Tuning a minibinder against a putative metal-dependent hydrolase

The target is a putative metal-dependent hydrolase, possibly one domain of it. Its binding site combines a cluster of histidines on helices with loops bearing hydrophobic and charged side chains.

Target sequence: MDAIRFPIGQFEAIVNLTNEERIAITEQIPEITKKLRETISKLKPEQLDVPYRQDGWTIKQIVHHLADNDMNAYLRFKKALTEDEPMGQSYREDLWAELSDYGQVPVENSIVLMETLHLRFMILIHALKPEDFQRKLRTQVLGSVTLDVALQRFVWHHRHHFAQIESLIGRKAWL

Starting minibinder, 73 residues: VSDDITEDSPEYIILRRLFAYYGVDVSDADIAEAARRARRRLRDGAPNLEAALEAELPPELRNRPDDGPFSFI

This is the structural model for those sequences.
Amino acid sequence: MDAIRFPIGQFEAIVNLTNEERIAITEQIPEITKKLRETISKLKPEQLDVPYRQDGWTIKQIVHHLADNDMNAYLRFKKALTEDEPMGQSYREDLWAELSDYGQVPVENSIVLMETLHLRFMILIHALKPEDFQRKLRTQVLGSVTLDVALQRFVWHHRHHFAQIESLIGRKAWL
Amino acid sequence: VSDDITEDSPEYIILRRLFAYYGVDVSDADIAEAARRARRRLRDGAPNLEAALEAELPPELRNRPDDGPFSFI
């Protein structure tokens, strides 16, 4: 296993989440964003342009990717709540990271976007009944997944990329 | 574990979708052989299906800078 690419390991879903486990996972969402903002705010502008590994994304690209992934995840969640097993559209995150907005937009704008979106997401999630999380969406590659799995992967994805940033900071002794 | 791969095998289904998604032009027979190799990797200790399948992607797709080839939820 490549510990630099996967510092917290691969995603593994907990089967048959309890209500208490789901609440605990959901409540991580604001904390993850808070930690990301706190960490990014301590870095110098030139440090944001350093890739987390050879041939990897820069910290700036990771932050913008998190915002893009969050927008896609939020929309997929709402579609799965309102449609019968809809297609959750994939995107080429590798190609999106090369578009002009990744290079030109300050990371602060993506952090604000994530914070605002997460407020809406938390309100949406808190209103759901346990059975709503058994609703499904189709993925282009991995077949159908439940909203329970999607929620877990959303939180893991943030922890995954934050861990990549933290690993780089530690290896460079920046903070 | 059996090396018998059919059109219903998860290794085959996922690889076919991956190759289609990334526009890799491969025959059904090549996909089936790749699926057999992935199943053997699972038997031989690969940590999960995604890790076993990643080795079958063209080299330029395997060392991507992001979440790996299975980034969609």

All structures and changes in binding described here come from computation, not experiment. Each variant is made from the best design so far, called the reference, and compared with it. Mutations are always in the binder.

Q: Arg17, in the binder's first helix, rests against target Val141. What does p.Arg17Leu do?

A: Predicted affinity falls, and the reference stays. The variant has no reliable modelled pose. Leucine might seem a natural partner for valine, but arginine's reach or polar tip may matter here.

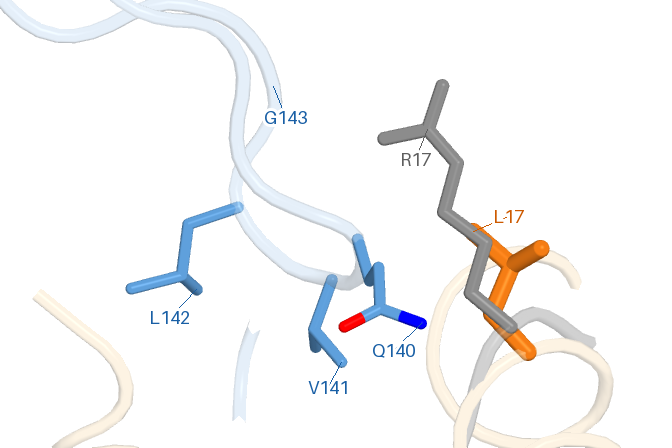
Binder p.Arg17Leu near target Gln140 to Gly143, with the old side chain gray, the new one orange and target residues blue. Each close-up shows one of several predicted models, with close polar atoms joined by dashes; a bond that most other predictions lack is treated as absent in the text.

Q: The binder's terminal Ile73 lies against target Arg153, and its backbone hydrogen-bonds to target Arg76. How does p.Ile73Leu fare?

A: It ranks about the same and is not kept. Leu73 only grazes target Thr139, suggesting that the old contacts contribute little.

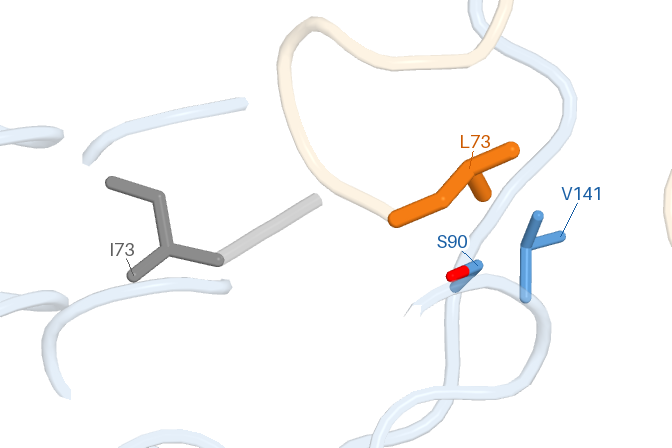
Binder p.Ile73Leu near target Ser90 and Val141, with the old binder overlaid on the new pose.

Q: Asp67, in the binder's tail loop, hydrogen-bonds to target His65, His157 and His161. What follows from p.Asp67Gly?

A: The variant is a better predicted binder and becomes the reference. Gly67 just brushes target Phe6 and Gln164, while binder Ile14 and Ile73 gain contact with target Leu142, and binder Glu54 with target Phe6. Burying the carboxylate may cost more than its hydrogen bonds repay, or glycine may let the tail settle more comfortably.

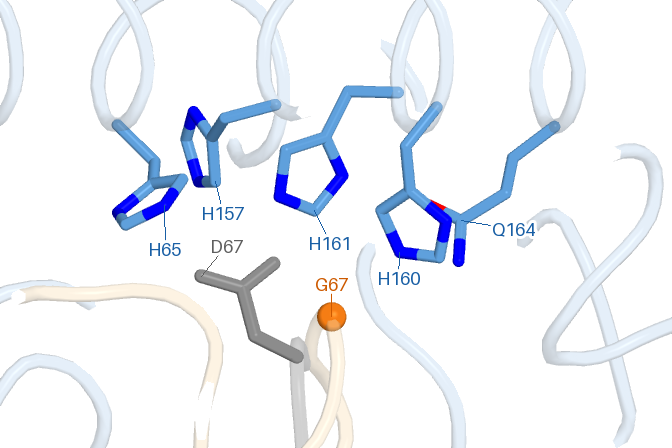
Binder p.Asp67Gly with target His65, His157, His160, His161 and Gln164.

Q: Tail residue Phe72 now sits against target His65, Tyr91, Glu93 and His157. What is the effect of p.Phe72Val?

A: Predicted affinity is essentially unchanged, so the reference stands. Valine reaches those residues only lightly, which implies that the large ring is dispensable.

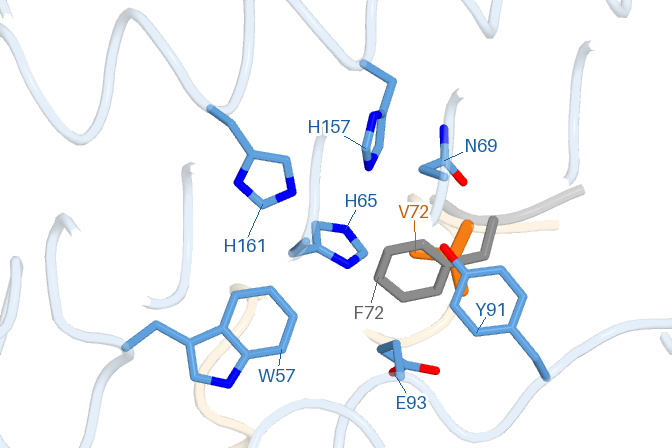
Binder p.Phe72Val with target His65, Tyr91, Glu93 and His157.

Q: Ala51, in the binder's third helix, touches target Gln10. What happens with p.Ala51Pro?

A: The mutation is predicted to diminish binding and is dropped. No convincing pose emerges. Proline lacks a backbone amide hydrogen and probably disturbs this helix.

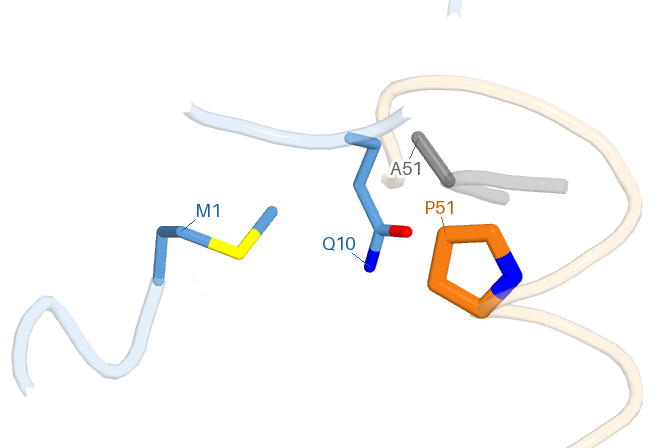
Binder p.Ala51Pro beside target Met1 and Gln10.

Q: The backbone of tail residue Asp66 hydrogen-bonds to target Gln164. How does p.Asp66Ser compare?

A: Predicted affinity rises, and serine is carried forward. Ser66 keeps the backbone bond and adds contact with target Trp57. Removing the charge may also help, since Asp66 lies near target Glu93 and Asp94 in the starting design.

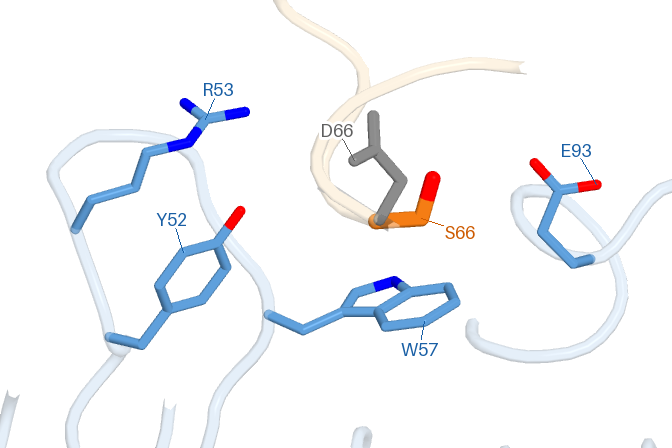
Binder p.Asp66Ser with target Tyr52, Arg53, Trp57 and Glu93.

Q: Gly68, also in the tail, skims target Arg5 and Phe6. What comes of p.Gly68Phe?

A: The variant ranks lower and is set aside. The ring makes only glancing contact with target Glu93 and Arg153. Binder Ala51 gains contact with target Gln10, but binder Gly67 loses a backbone hydrogen bond to target Tyr52. The loop may need glycine's flexibility to hold its shape.

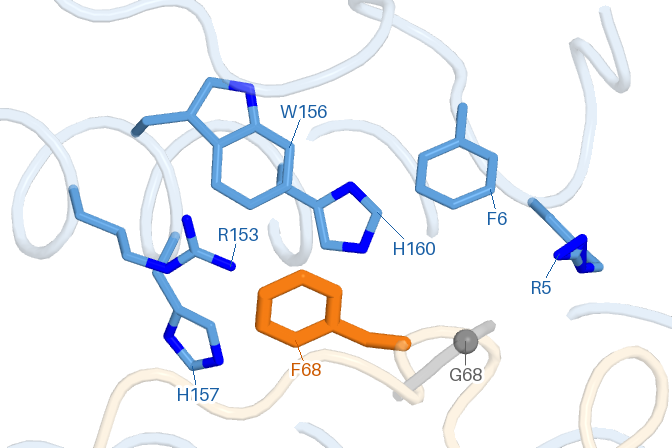
Binder p.Gly68Phe with target Arg5, Phe6, Arg153 and Trp156.

Q: Tyr21, in the binder's first helix, contacts target Ser90, Arg92 and Gln140 and hydrogen-bonds to the backbone of target Tyr91. What does p.Tyr21Pro do?

A: It ranks roughly level with the reference and is not adopted. The pose shifts, with Pro21 touching target Arg92. Binder Arg17 and Leu18 leave target Val141, while binder Ile14 moves there from target Leu142. New contacts from binder Tyr22 to target Asp94 and binder Ala51 to target Gln10 may offset the losses.

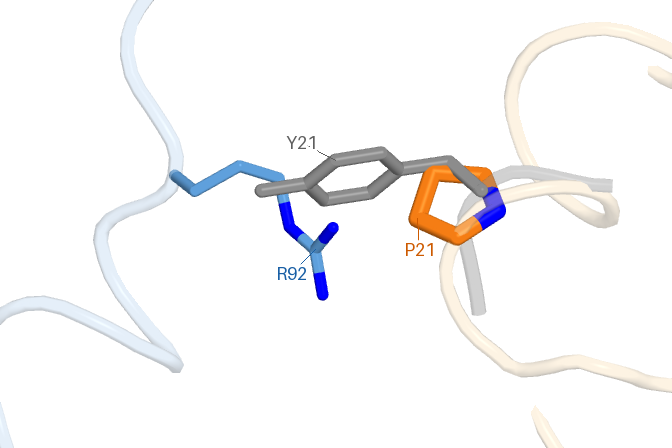
Binder p.Tyr21Pro beside target Arg92, with the old binder overlaid on the new pose.

Q: Glu54, in the binder's third helix, forms a salt bridge with target Arg5 and touches target Phe6. How does p.Glu54Asp fare?

A: It is expected to enhance affinity and joins the reference. Asp54 keeps both interactions. Binder Ala51 and Ser71 gain packing against target Gln10 and His160, respectively, while binder Arg64 and Phe70 lose it against target Asp94 and Leu142. The shorter acid may preserve the salt bridge while seating the binder more favorably.

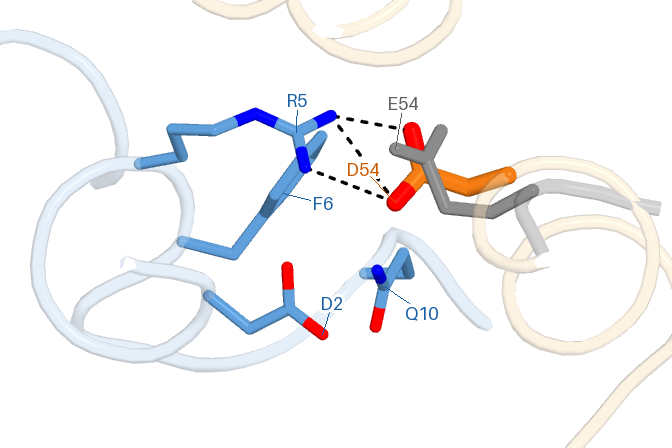
Binder p.Glu54Asp with target Asp2, Arg5, Phe6 and Gln10.

Q: Binder Leu18 meets target Val141, binder Asp54 pairs with target Arg5, and binder Ser66 touches target Trp57. What results from p.Leu18Ala/p.Asp54Glu/p.Ser66Asp?

A: This is a far poorer predicted binder, so the reference holds. It yields no dependable pose. Undoing two favorable mutations while trimming a hydrophobic contact plausibly explains the drop, but their shares cannot be separated.

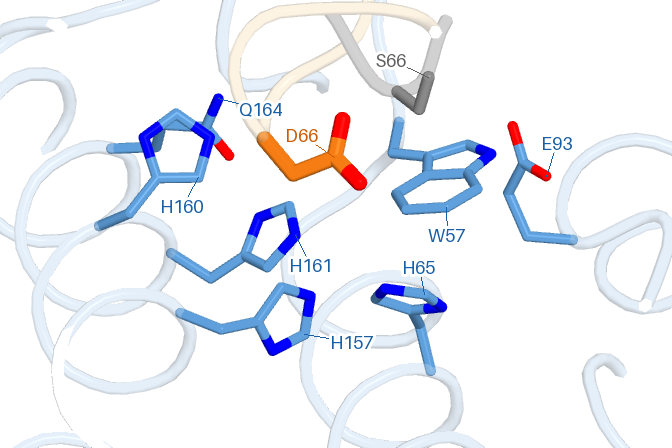
Binder p.Ser66Asp near target Trp57, His65 and Glu93, with the variant overlaid on the earlier design's pose.

Q: Tail residue Ser71 touches target Phe6 and hydrogen-bonds to target His160. What about p.Ser71Val?

A: Predicted binding hardly moves, and serine stays. Val71 nestles against target Phe6, Trp156, His157, His160 and His161, and other tail residues gain contacts too. The added packing may merely balance the lost hydrogen bond.

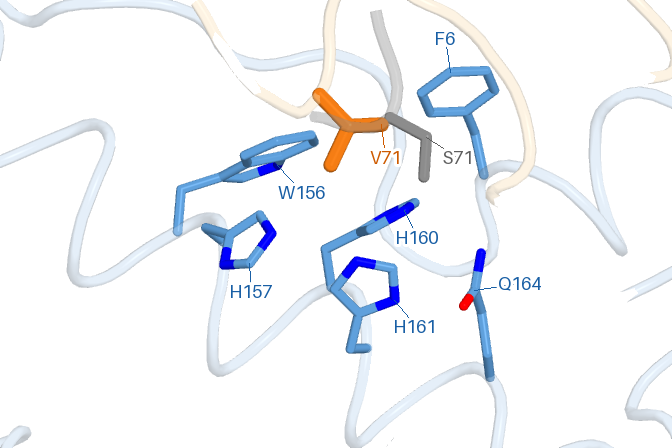
Binder p.Ser71Val with target Phe6, Trp156, His157, His160 and His161.

Q: Leu18, in the binder's first helix, leans on target Val141. What is the effect of p.Leu18Trp?

A: It is expected to reduce affinity, and leucine is retained. Trp18 still meets Val141, and binder Tyr21 gains a hydrogen bond to the backbone of target Ser90. However, binder Asn63 and Gly67 lose backbone bonds to target Arg53 and Tyr52, and binder Ser71 loses packing against target His160. The bulky ring may nudge the binder enough to loosen its tail.

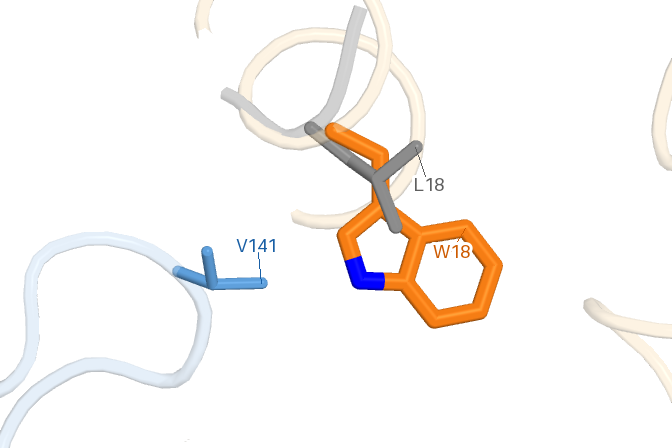
Binder p.Leu18Trp beside target Val141.

Q: Binder Tyr21 lies against target Ser90, Tyr91, Arg92 and Gln140, hydrogen-bonding to the backbones of Tyr91 and Arg92. How does p.Tyr21Phe compare?

A: The two designs rank about equally, leaving the reference in place. Phe21 keeps the packing without the hydrogen bonds, so the hydroxyl seems to offer little net benefit.

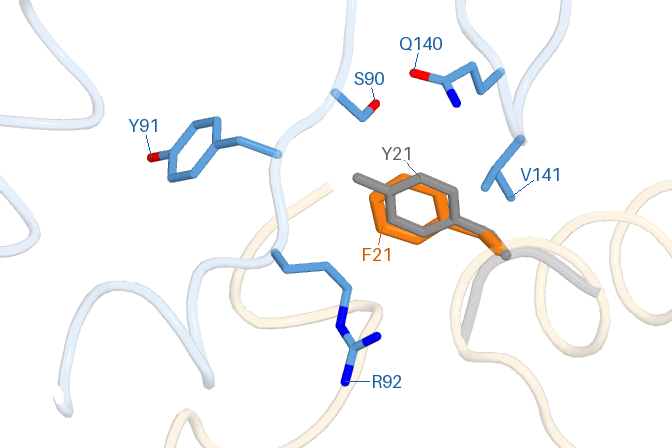
Binder p.Tyr21Phe with target Ser90, Tyr91, Arg92 and Gln140.

Q: In the binder, first-helix Phe19 has no consistent target contact, Tyr21 sits as just described, and Phe72 touches target His65, Tyr91 and Glu93. What does p.Phe19Tyr/p.Tyr21Phe/p.Phe72Val do?

A: The combination is predicted to boost binding, and all three mutations are kept. Tyr19 also lacks a stable target contact, Phe21 preserves the ring's packing, and Val72 meets target Trp57, His65 and Glu93. The contacts do not clearly explain the gain. The latter two mutations are each neutral alone, Val72 in an earlier reference, but Tyr19 is never tested singly, so none can take the credit.

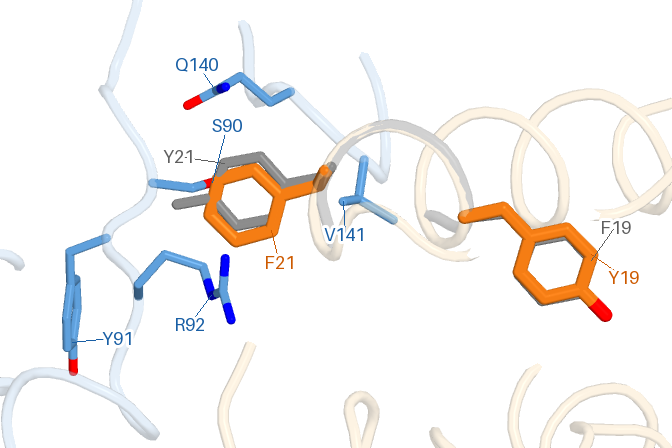
Binder p.Phe19Tyr/p.Tyr21Phe with target Ser90, Tyr91, Arg92, Gln140 and Val141.

Q: In the tail, Ser66 touches target Trp57, the Gly67 backbone hydrogen-bonds to target Arg5 and Tyr52, and Val72 meets target Trp57, His65 and Glu93. What follows from p.Ser66Asp/p.Gly67Asn/p.Val72Phe?

A: Predicted affinity falls sharply, and the variant is discarded. Asp66 forms a salt bridge with target Arg53, Asn67 hydrogen-bonds to target His65 and His157, and Phe72 moves to target Thr139. Binder Ser71 loses its contact with target Phe6 and its bond to His160, and binder Arg17 loses its bond to the target Val141 backbone. The rearrangement probably costs more than the new polar contacts return, though no single mutation can be blamed.

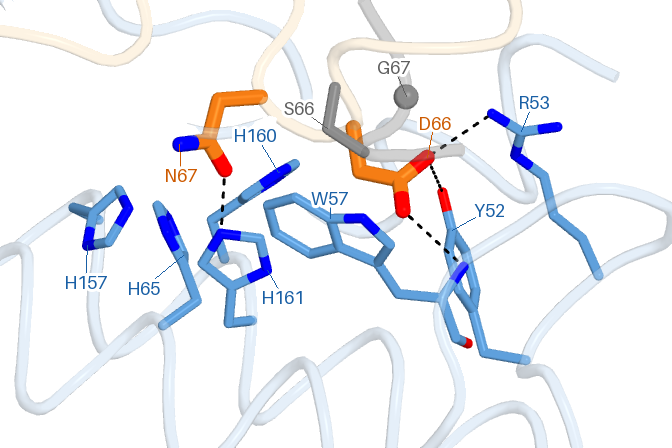
Binder p.Ser66Asp/p.Gly67Asn with target Tyr52, Arg53, Trp57, His65 and His157.

The best design overall carries p.Phe19Tyr/p.Tyr21Phe/p.Glu54Asp/p.Asp66Ser/p.Asp67Gly/p.Phe72Val. It is a far better predicted binder than the start, with a confidently modelled interface.

Final sequence: VSDDITEDSPEYIILRRLYAFYGVDVSDADIAEAARRARRRLRDGAPNLEAALDAELPPELRNRPSGGPFSVI

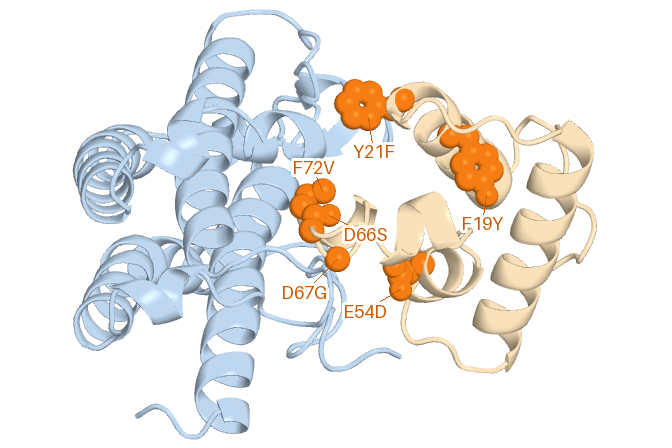
The final complex, with the target pale blue, the binder pale orange and side chains that differ from the start as orange spheres.

Against this target, the predictions favor a first helix that covers target Val141 and Leu142 with Ile14, a long Arg17 and a medium-sized Leu18. Binder position 21 lies by target Arg92 and needs no hydroxyl. In the third helix, they favor alanine at 51 beside target Gln10 and a short acid at 54 paired with target Arg5. The tail does best with small, uncharged residues: serine at 66 against target Trp57, and glycine at 67 and 68. Binder positions 71 to 73 tolerate the substitutions tried singly.

The predictions disfavor leucine at binder position 17, proline at 51, bulky rings at 18 or 68, and aspartate at 66 or 67. Extra hydrogen bonds to the target's histidines do not guarantee higher predicted affinity, so each new contact should be weighed against what shifts elsewhere.